Client: The target is the DUF2004 domain-containing protein from Breznakiella homolactica.

Target sequence: MGLRKTSNSADIFMVRRGETMGKYTTKYFGEITIDESSDFEFIETSYRNQAIHISLSDCSLYGPELKTCLGILDRYAEIDVMARKAILENFPGDETVAYYFECHFDSLEEEFLMKIFGVQRFDEFDIARTTAGLGYPDLLFGIEDGKINFSVDYMVSKDYSDEILCVKMDRDLNVTGFSHES

Starting minibinder: MDLKSFLKAEKRLKNPMYQKMAIFFMVEEGYESDEIIEIIKKYAPYERREELLEFLEKLLKKR

Structure prediction before any mutation:
Amino acid sequence: MGLRKTSNSADIFMVRRGETMGKYTTKYFGEITIDESSDFEFIETSYRNQAIHISLSDCSLYGPELKTCLGILDRYAEIDVMARKAILENFPGDETVAYYFECHFDSLEEEFLMKIFGVQRFDEFDIARTTAGLGYPDLLFGIEDGKINFSVDYMVSKDYSDEILCVKMDRDLNVTGFSHES
Amino acid sequence: MDLKSFLKAEKRLKNPMYQKMAIFFMVEEGYESDEIIEIIKKYAPYERREELLEFLEKLLKKR
Repeated sequence: MGLRKTSNSADIFMVRRGETMGKYTTKYFGEITIDESSDFEFIETSYRNQAIHISLSDCSLYGPELKTCLGILDRYAEIDVMARKAILENFPGDETVAYYFECHFDSLEEEFLMKIFGVQRFDEFDIARTTAGLGYPDLLFGIEDGKINFSVDYMVSKDYSDEILCVKMDRDLNVTGFSHES
Repeated sequence: MDLKSFLKAEKRLKNPMYQKMAIFFMVEEGYESDEIIEIIKKYAPYERREELLEFLEKLLKKR
């Protein structure tokens, strides 16, 4: 098909001309530019004056999958509220959620524990205060079992921890689980 | 938080949600291509290696 129509090399290299960049108006992040010839995009942006990141991995960036991701992205504020509620309601009952917070009390100096959690001992830990104090999350879109899903990624401190608490959601915004990325 | 400090490539290559982001940041941090290839071969699931190596090659052509 394409090879029979390319009597010279110009047609091959013209594939990327003009058709790879799409521009999309978003509710929270202004106009974003997407390389539609790729299956990966990384967006550095901000929400309420805090830096956040959005990634799209392994999905088509020009068709129904992109449209689904953009629709979810326009619900960012709603997603943040839902994800914080899920964290709050699943502590300490979900082992992943509980350990995500607890592991910091084994690894961080007391000075940093006071800065992050306001306490130095895990038996003093306050989930309501801590979830309210989390920074705004990153959104990472991907494919699981052929379906769009995404992760709402929180960190207790960008300065002192590289531990990520991931609230997993499907495209209908159901919380499907938690993961701890260390 | 510095995104690149918490997305350390070796630990993230086992999770499909982070694999391409990790490779992207290794390229952005200036890792040598041979080093990135070694990391992919060591940590990425076997079934993902061909696709991730192709992704790396595409990134390197763009810079």

Consultant: Every structure and every effect on binding discussed here is a computational prediction, not a measurement.

Client: What happens with S5D and K20E in the binder?

Consultant: This design ranks far worse than the start, and no reliable binding arrangement emerges. Binder S5, in helix 1, has no lasting target contact, but K20, in helix 2, forms salt bridges with target D39 and D58 and rests against F40. A glutamate there would face acidic residues with its own negative charge. That repulsion is the likely problem, though S5D may contribute.

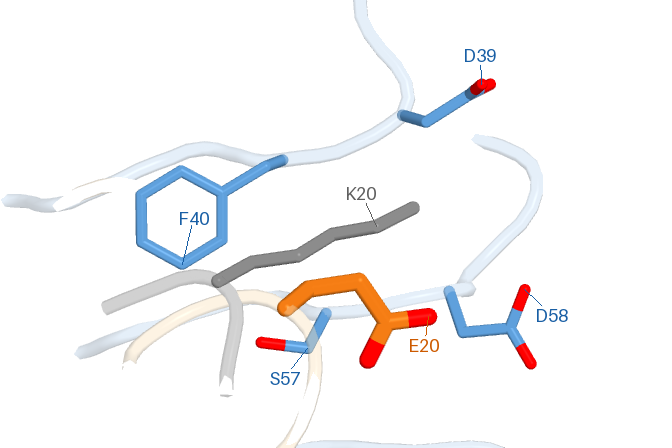
Binder swap K20E near target D39, F40 and D58, with the old side chain gray, the new one orange and target residues blue. Here and below, any dashes link polar atoms that lie close in one sampled model; some don't hold up in repeat predictions, and the text doesn't count them.

Client: Going back to the start, what about Y18R with M21V?

Consultant: The pair brings a large predicted gain and becomes the best design so far. In the binder's loop, Y18 hydrogen-bonds to target D153 and lies against L140, I164 and E181. R18 still touches target L140 and forms salt bridges with D153 and E181, so a positive charge seems to suit this acidic spot. In helix 2, the smaller V21 keeps methionine's contact with target F40 but gives up F42 and L140. The salt bridges are a plausible explanation, but neither swap is tested alone.

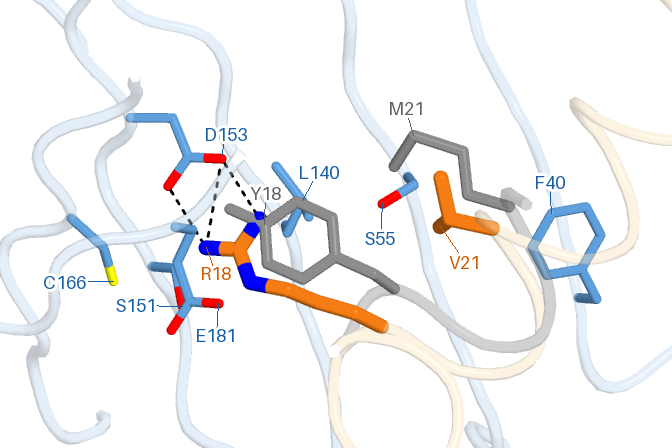
Binder swaps Y18R and M21V with target F40, L140, D153 and E181.

Client: Building on that, how do K4M and K20R fare?

Consultant: They are predicted to be deleterious and are dropped. Neither residue at binder position 4 holds on to the target, and R20 has the same partners as lysine: target D39, D58 and F40. The contacts don't explain the loss.

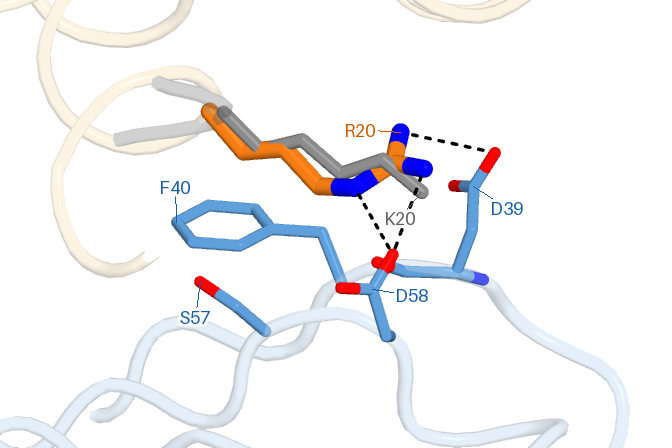
Binder swap K20R beside target D39, F40 and D58.

Client: And K8R, F24S and R48Y together?

Consultant: The modelled interface deteriorates sharply, and the binder can't be placed with confidence. Beforehand, binder K8 pairs with target D162, binder F24 lies against target F40 and F42, and binder R48, in helix 4, pairs with target D58. Arginine preserves the charge at 8, but serine removes a broad nonpolar surface and tyrosine can't make a salt bridge. Either removal could matter.

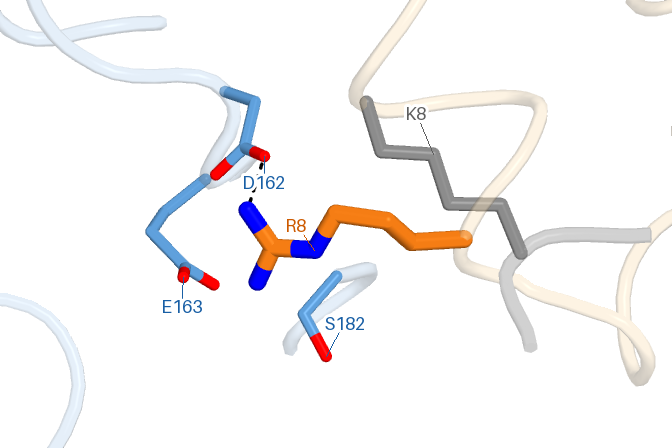
Binder swap K8R near target D162, E163 and S182.

Client: What do N15D, M17L and F55H do?

Consultant: They are predicted to stabilize the complex, and all three carry forward. In the loop, L17 keeps methionine's contacts with target G142 and F150, trading F141 and N149 for E144 and S151. Binder R18 also gains a hydrogen bond to target S151. In helix 4, H55 leans on target F40 as the phenylalanine does. Binder N15 only grazes target E181, while D15 puts a negative charge near both E144 and E181, which looks unfavorable. A better-seated loop may outweigh that, but no single swap can take the credit.

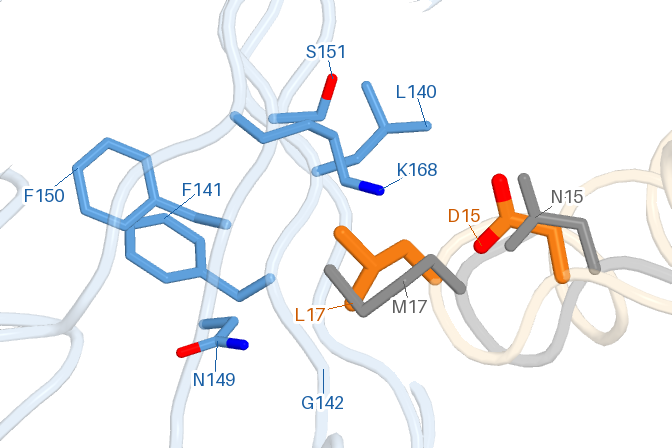
Binder swaps M17L and N15D with target G142, F150, S151 and K168.

Client: How does the design respond to R12Y and F24L?

Consultant: It ranks worse than the best design so far. Binder R12, in helix 1, hydrogen-bonds to the backbone of target S182, whereas Y12 simply rests on E181. L24 still reaches target F40 and F42, but leucine may fit those rings less well than phenylalanine. Binder K8 also loses its salt bridge to target D162, so there are several possible causes.

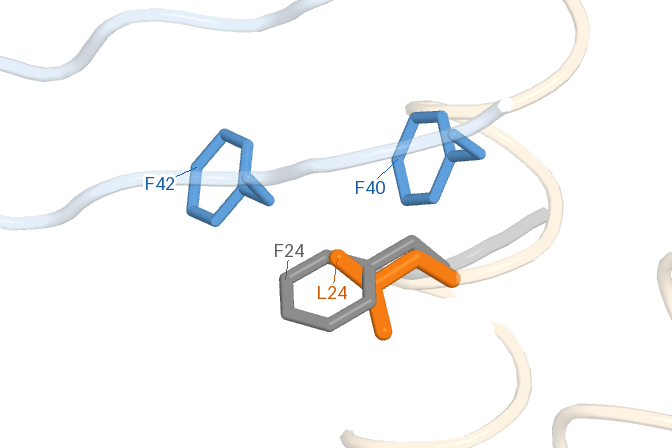
Binder swap F24L against target F40 and F42.

Client: Suppose the swaps are K4I, L17R and E51D.

Consultant: That gives a predicted loss. In the best design so far, binder K4 forms a salt bridge with target D162, which isoleucine can't keep. R17 stays on target F150 and hydrogen-bonds to S151, but it brings a positive charge close to K168, and binder R18 loses its own bond to target S151. D51, like the glutamate, remains near the acidic target D39 and D58. The charge changes at 4 and 17 are the likelier causes.

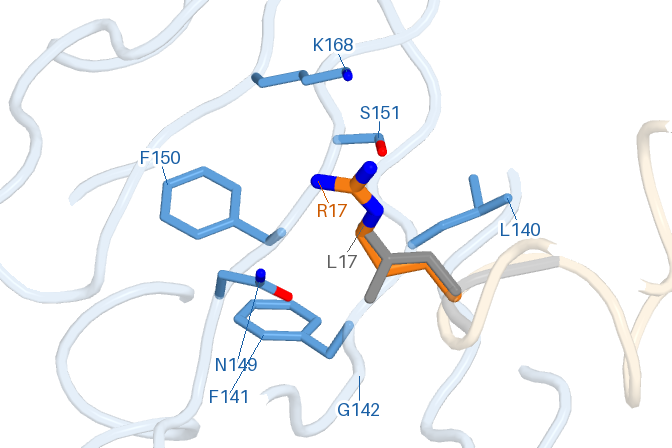
Binder swap L17R among target F150, S151 and K168.

Client: What about K4E, L17A and F24M?

Consultant: The combination is predicted to destabilize the complex. A17 touches target L140 but gives up leucine's contacts with G142, E144, F150 and S151, presumably because it is too short. Binder positions 4 and 8 both lose their salt bridges to target D162. M24 still meets target F40 and F42, though with a flexible chain in place of a ring.

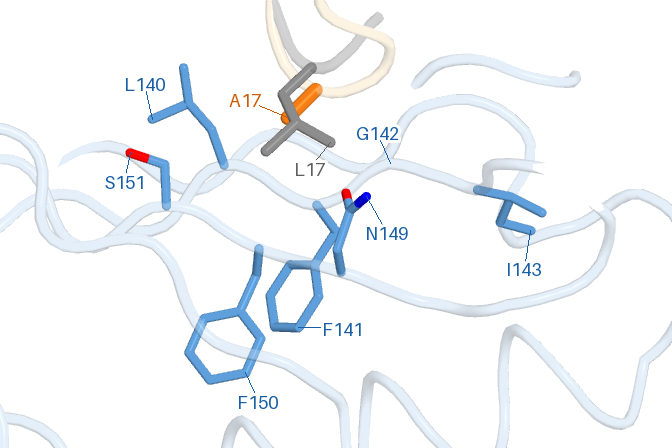
Binder swap L17A near target L140, G142, F150 and S151.

Client: And two lysine-to-arginine swaps, K8R and K62R?

Consultant: They are predicted to be neutral and aren't kept. R8 retains the salt bridge to target D162 and adds a hydrogen bond to the S182 backbone. In helix 4, K62 only brushes target D35, while R62 hydrogen-bonds to target S38. Extra hydrogen bonds need not help, since they often just replace bonds to water. This also suggests that K8R isn't the main trouble when combined with F24S and R48Y.

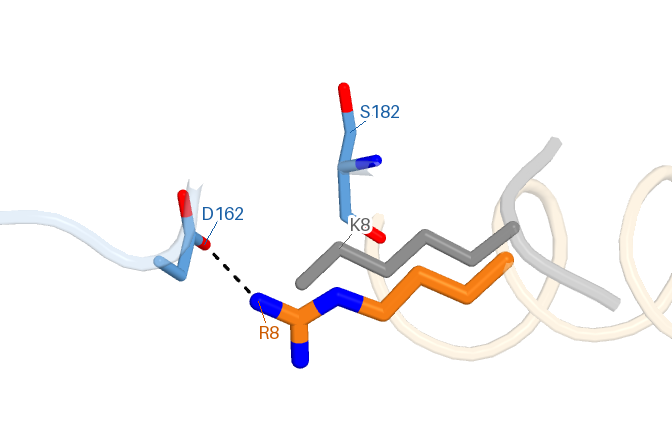
Binder swap K8R with target D162 and S182.

Client: What is the prediction for P16L with F24K?

Consultant: It is strongly deleterious, leaving no trustworthy model of the complex. Binder P16 sits against target E144 and may stiffen the loop, which leucine would do less well. K24 would put a charge against the nonpolar rings of target F40 and F42. Both explanations are inferred from the earlier structure.

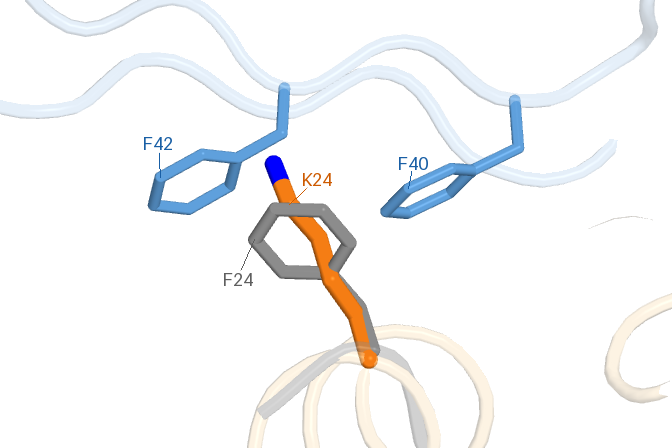
Binder swap F24K, laid onto the earlier design's pose, beside target F40 and F42.

Client: How about R18Y, V21K and H55A?

Consultant: This design ranks far worse. Y18 hydrogen-bonds to target S151 and D153 but lacks arginine's salt bridge. K21 brings a charge to target F40, where valine offers a nonpolar surface, and A55 loses histidine's contact with that ring, only skimming target D39. Binder R12 and R48 also lose their links to target S182 and D58, respectively. The damage may be spread across several sites.

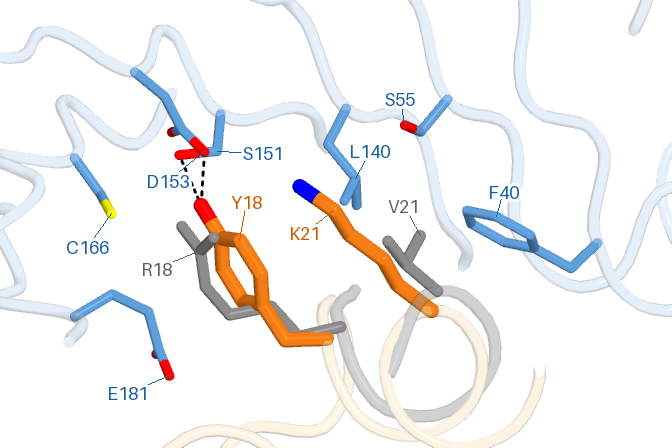
Binder swaps R18Y and V21K with target F40, L140, S151 and D153.

Client: What comes of L17F and F25L?

Consultant: The modelled interface is about as good as before, so the best design so far stands. F17 spreads along target F141 through E144 and onto N149 and F150, while leaving S151. In helix 2, L25 keeps phenylalanine's contact with target F42. Both positions appear to tolerate another sizeable hydrophobic residue, at least in this pairing.

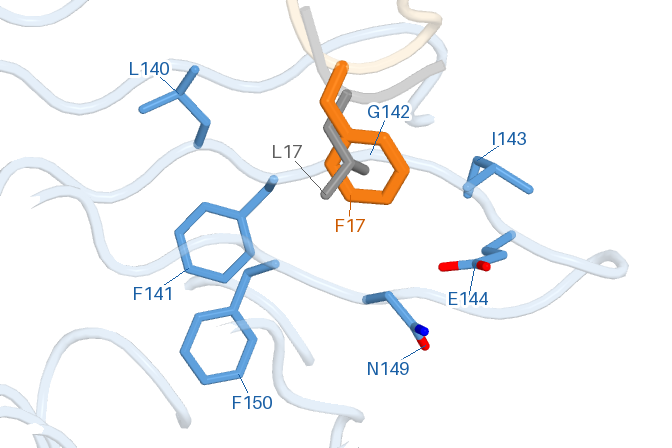
Binder swap L17F along target F141, G142, I143, E144 and F150.

Client: And K11L, R12H and R48N?

Consultant: They produce a large predicted loss, with no dependable placement of the binder. In the best design so far, binder K11 and R12 hydrogen-bond to the backbone of target H180 and S182, and binder R48 pairs with target D58. The replacements are shorter and largely uncharged, so they probably can't maintain those links to this acidic target.

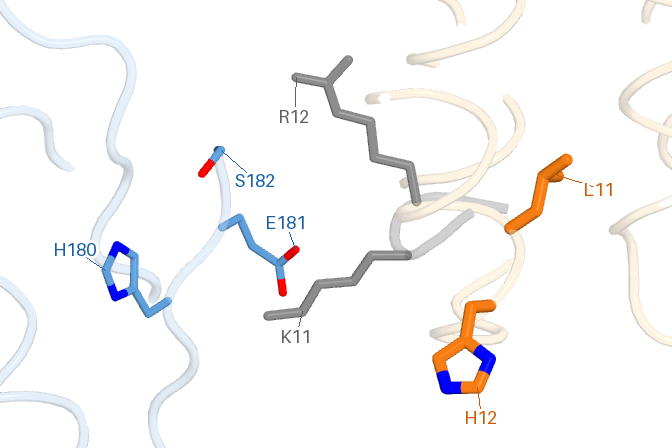
Binder swaps K11L and R12H, laid onto the earlier design's pose, near target H180, E181 and S182.

Client: What if R18Y comes with F24Y?

Consultant: The modelled interface deteriorates greatly. Y18 again replaces the salt bridge to target D153 with a hydrogen bond, and binder P16 and L17 lose touch with target E144. Y24 stays against target F40 and F42 but adds a polar hydroxyl. The result fits a preference for positive charge at 18, although F24Y may share the blame.

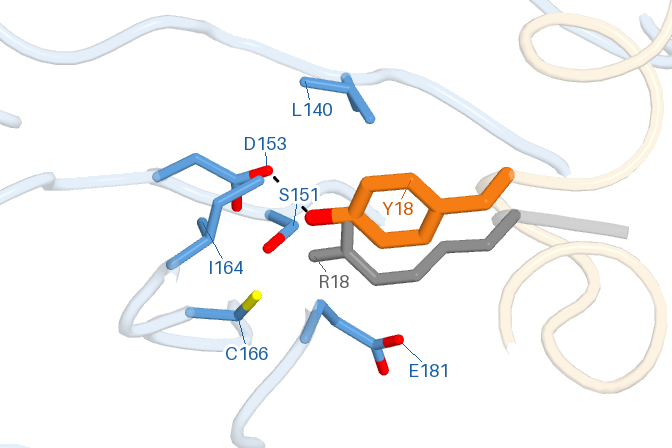
Binder swap R18Y among target L140, D153, C166 and E181.

Client: How do R18K and E51N compare?

Consultant: They rank about the same as the best design so far and aren't adopted. K18 lacks arginine's hydrogen bond to target S151 but touches L140 and forms salt bridges with D153 and E181, supporting the idea that charge matters most here. N51 removes a negative charge near target D39 and D58, with no net benefit in this pair.

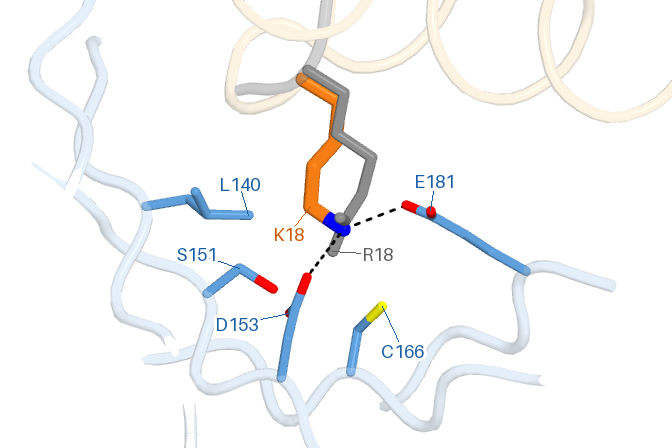
Binder swap R18K with target L140, S151, D153 and E181.

Client: What about L17R alongside K62I?

Consultant: These are predicted to destabilize the complex severely. R17 gains a salt bridge to target E144 and hydrogen bonds to N149 and S151, yet again sits near the positive K168. That repulsion, plus the cost of stripping water from arginine, may outweigh the new bonds. I62 loses only lysine's faint contact with target D35, but its contribution can't be excluded.

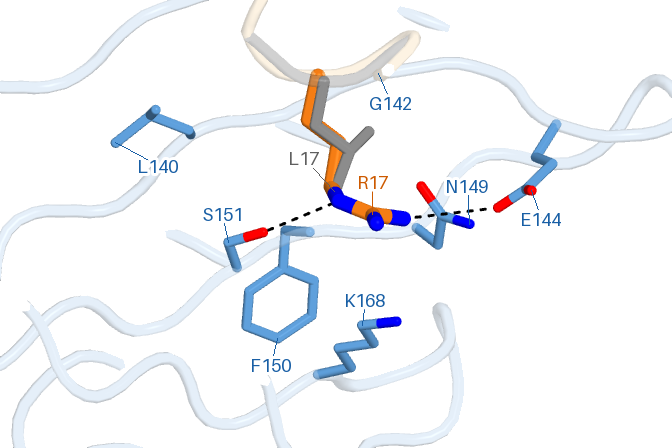
Binder swap L17R near target E144, N149, S151 and K168.

Client: And F6K with R63Q?

Consultant: The pair is predicted to be beneficial and is kept. Neither binder position 6, in helix 1, nor 63, at the chain's end, has a steady target contact before or after these swaps, so the contacts offer no explanation.

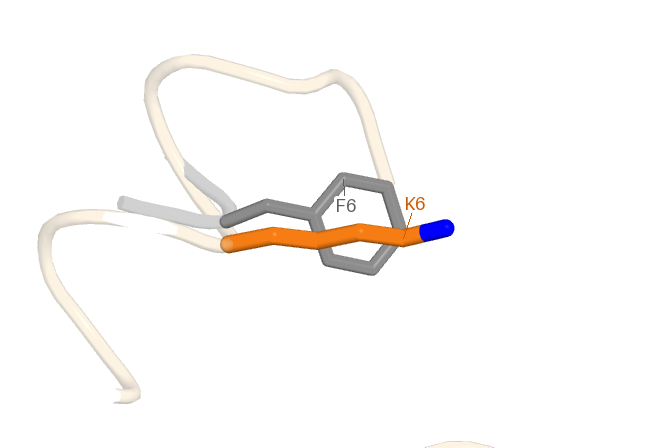
Binder swap F6K, with no target residue close enough to be drawn.

Client: Which design is best overall?

Consultant: That one, which carries F6K, N15D, M17L, Y18R, M21V, F55H and R63Q. It ranks far better than the start, and its interface is predicted with confidence.

Final sequence: MDLKSKLKAEKRLKDPLRQKVAIFFMVEEGYESDEIIEIIKKYAPYERREELLEHLEKLLKKQ

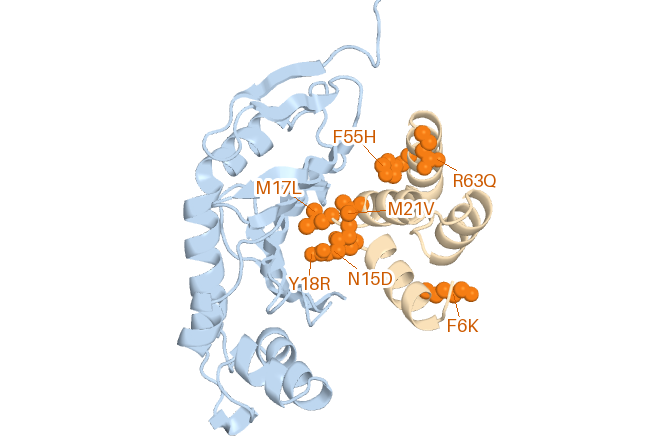
The whole final complex, with the target pale blue, the binder pale orange and side chains that differ from the start as orange spheres.

Client: So what does this target want from a binder?

Consultant: The predictions favor hydrophobic contacts flanked by positive charges, with the caution that every swap here comes in combination. In the binder's loop, they favor arginine or lysine at 18, facing target D153 and E181, and leucine or phenylalanine at 17, lying on target G142 and F150. Target F40 and F42 are covered by binder V21, F24, F25 and H55. Position 25 seems to accept leucine, whereas every design that replaces F24 ranks worse.

Around these, the favored designs keep binder K20 and R48 at the acidic patch of target D39 and D58, a positive residue at binder 8 for target D162, and binder K11 and R12 reaching the backbone at the target's C-terminal end. The predictions argue against an acid at binder 20, tyrosine at 18, arginine or alanine at 17, and charged or small polar residues at 24, with lysine at 21 also suspect. Positive charge appears useful opposite the target's acids, but a poor substitute for hydrophobic packing.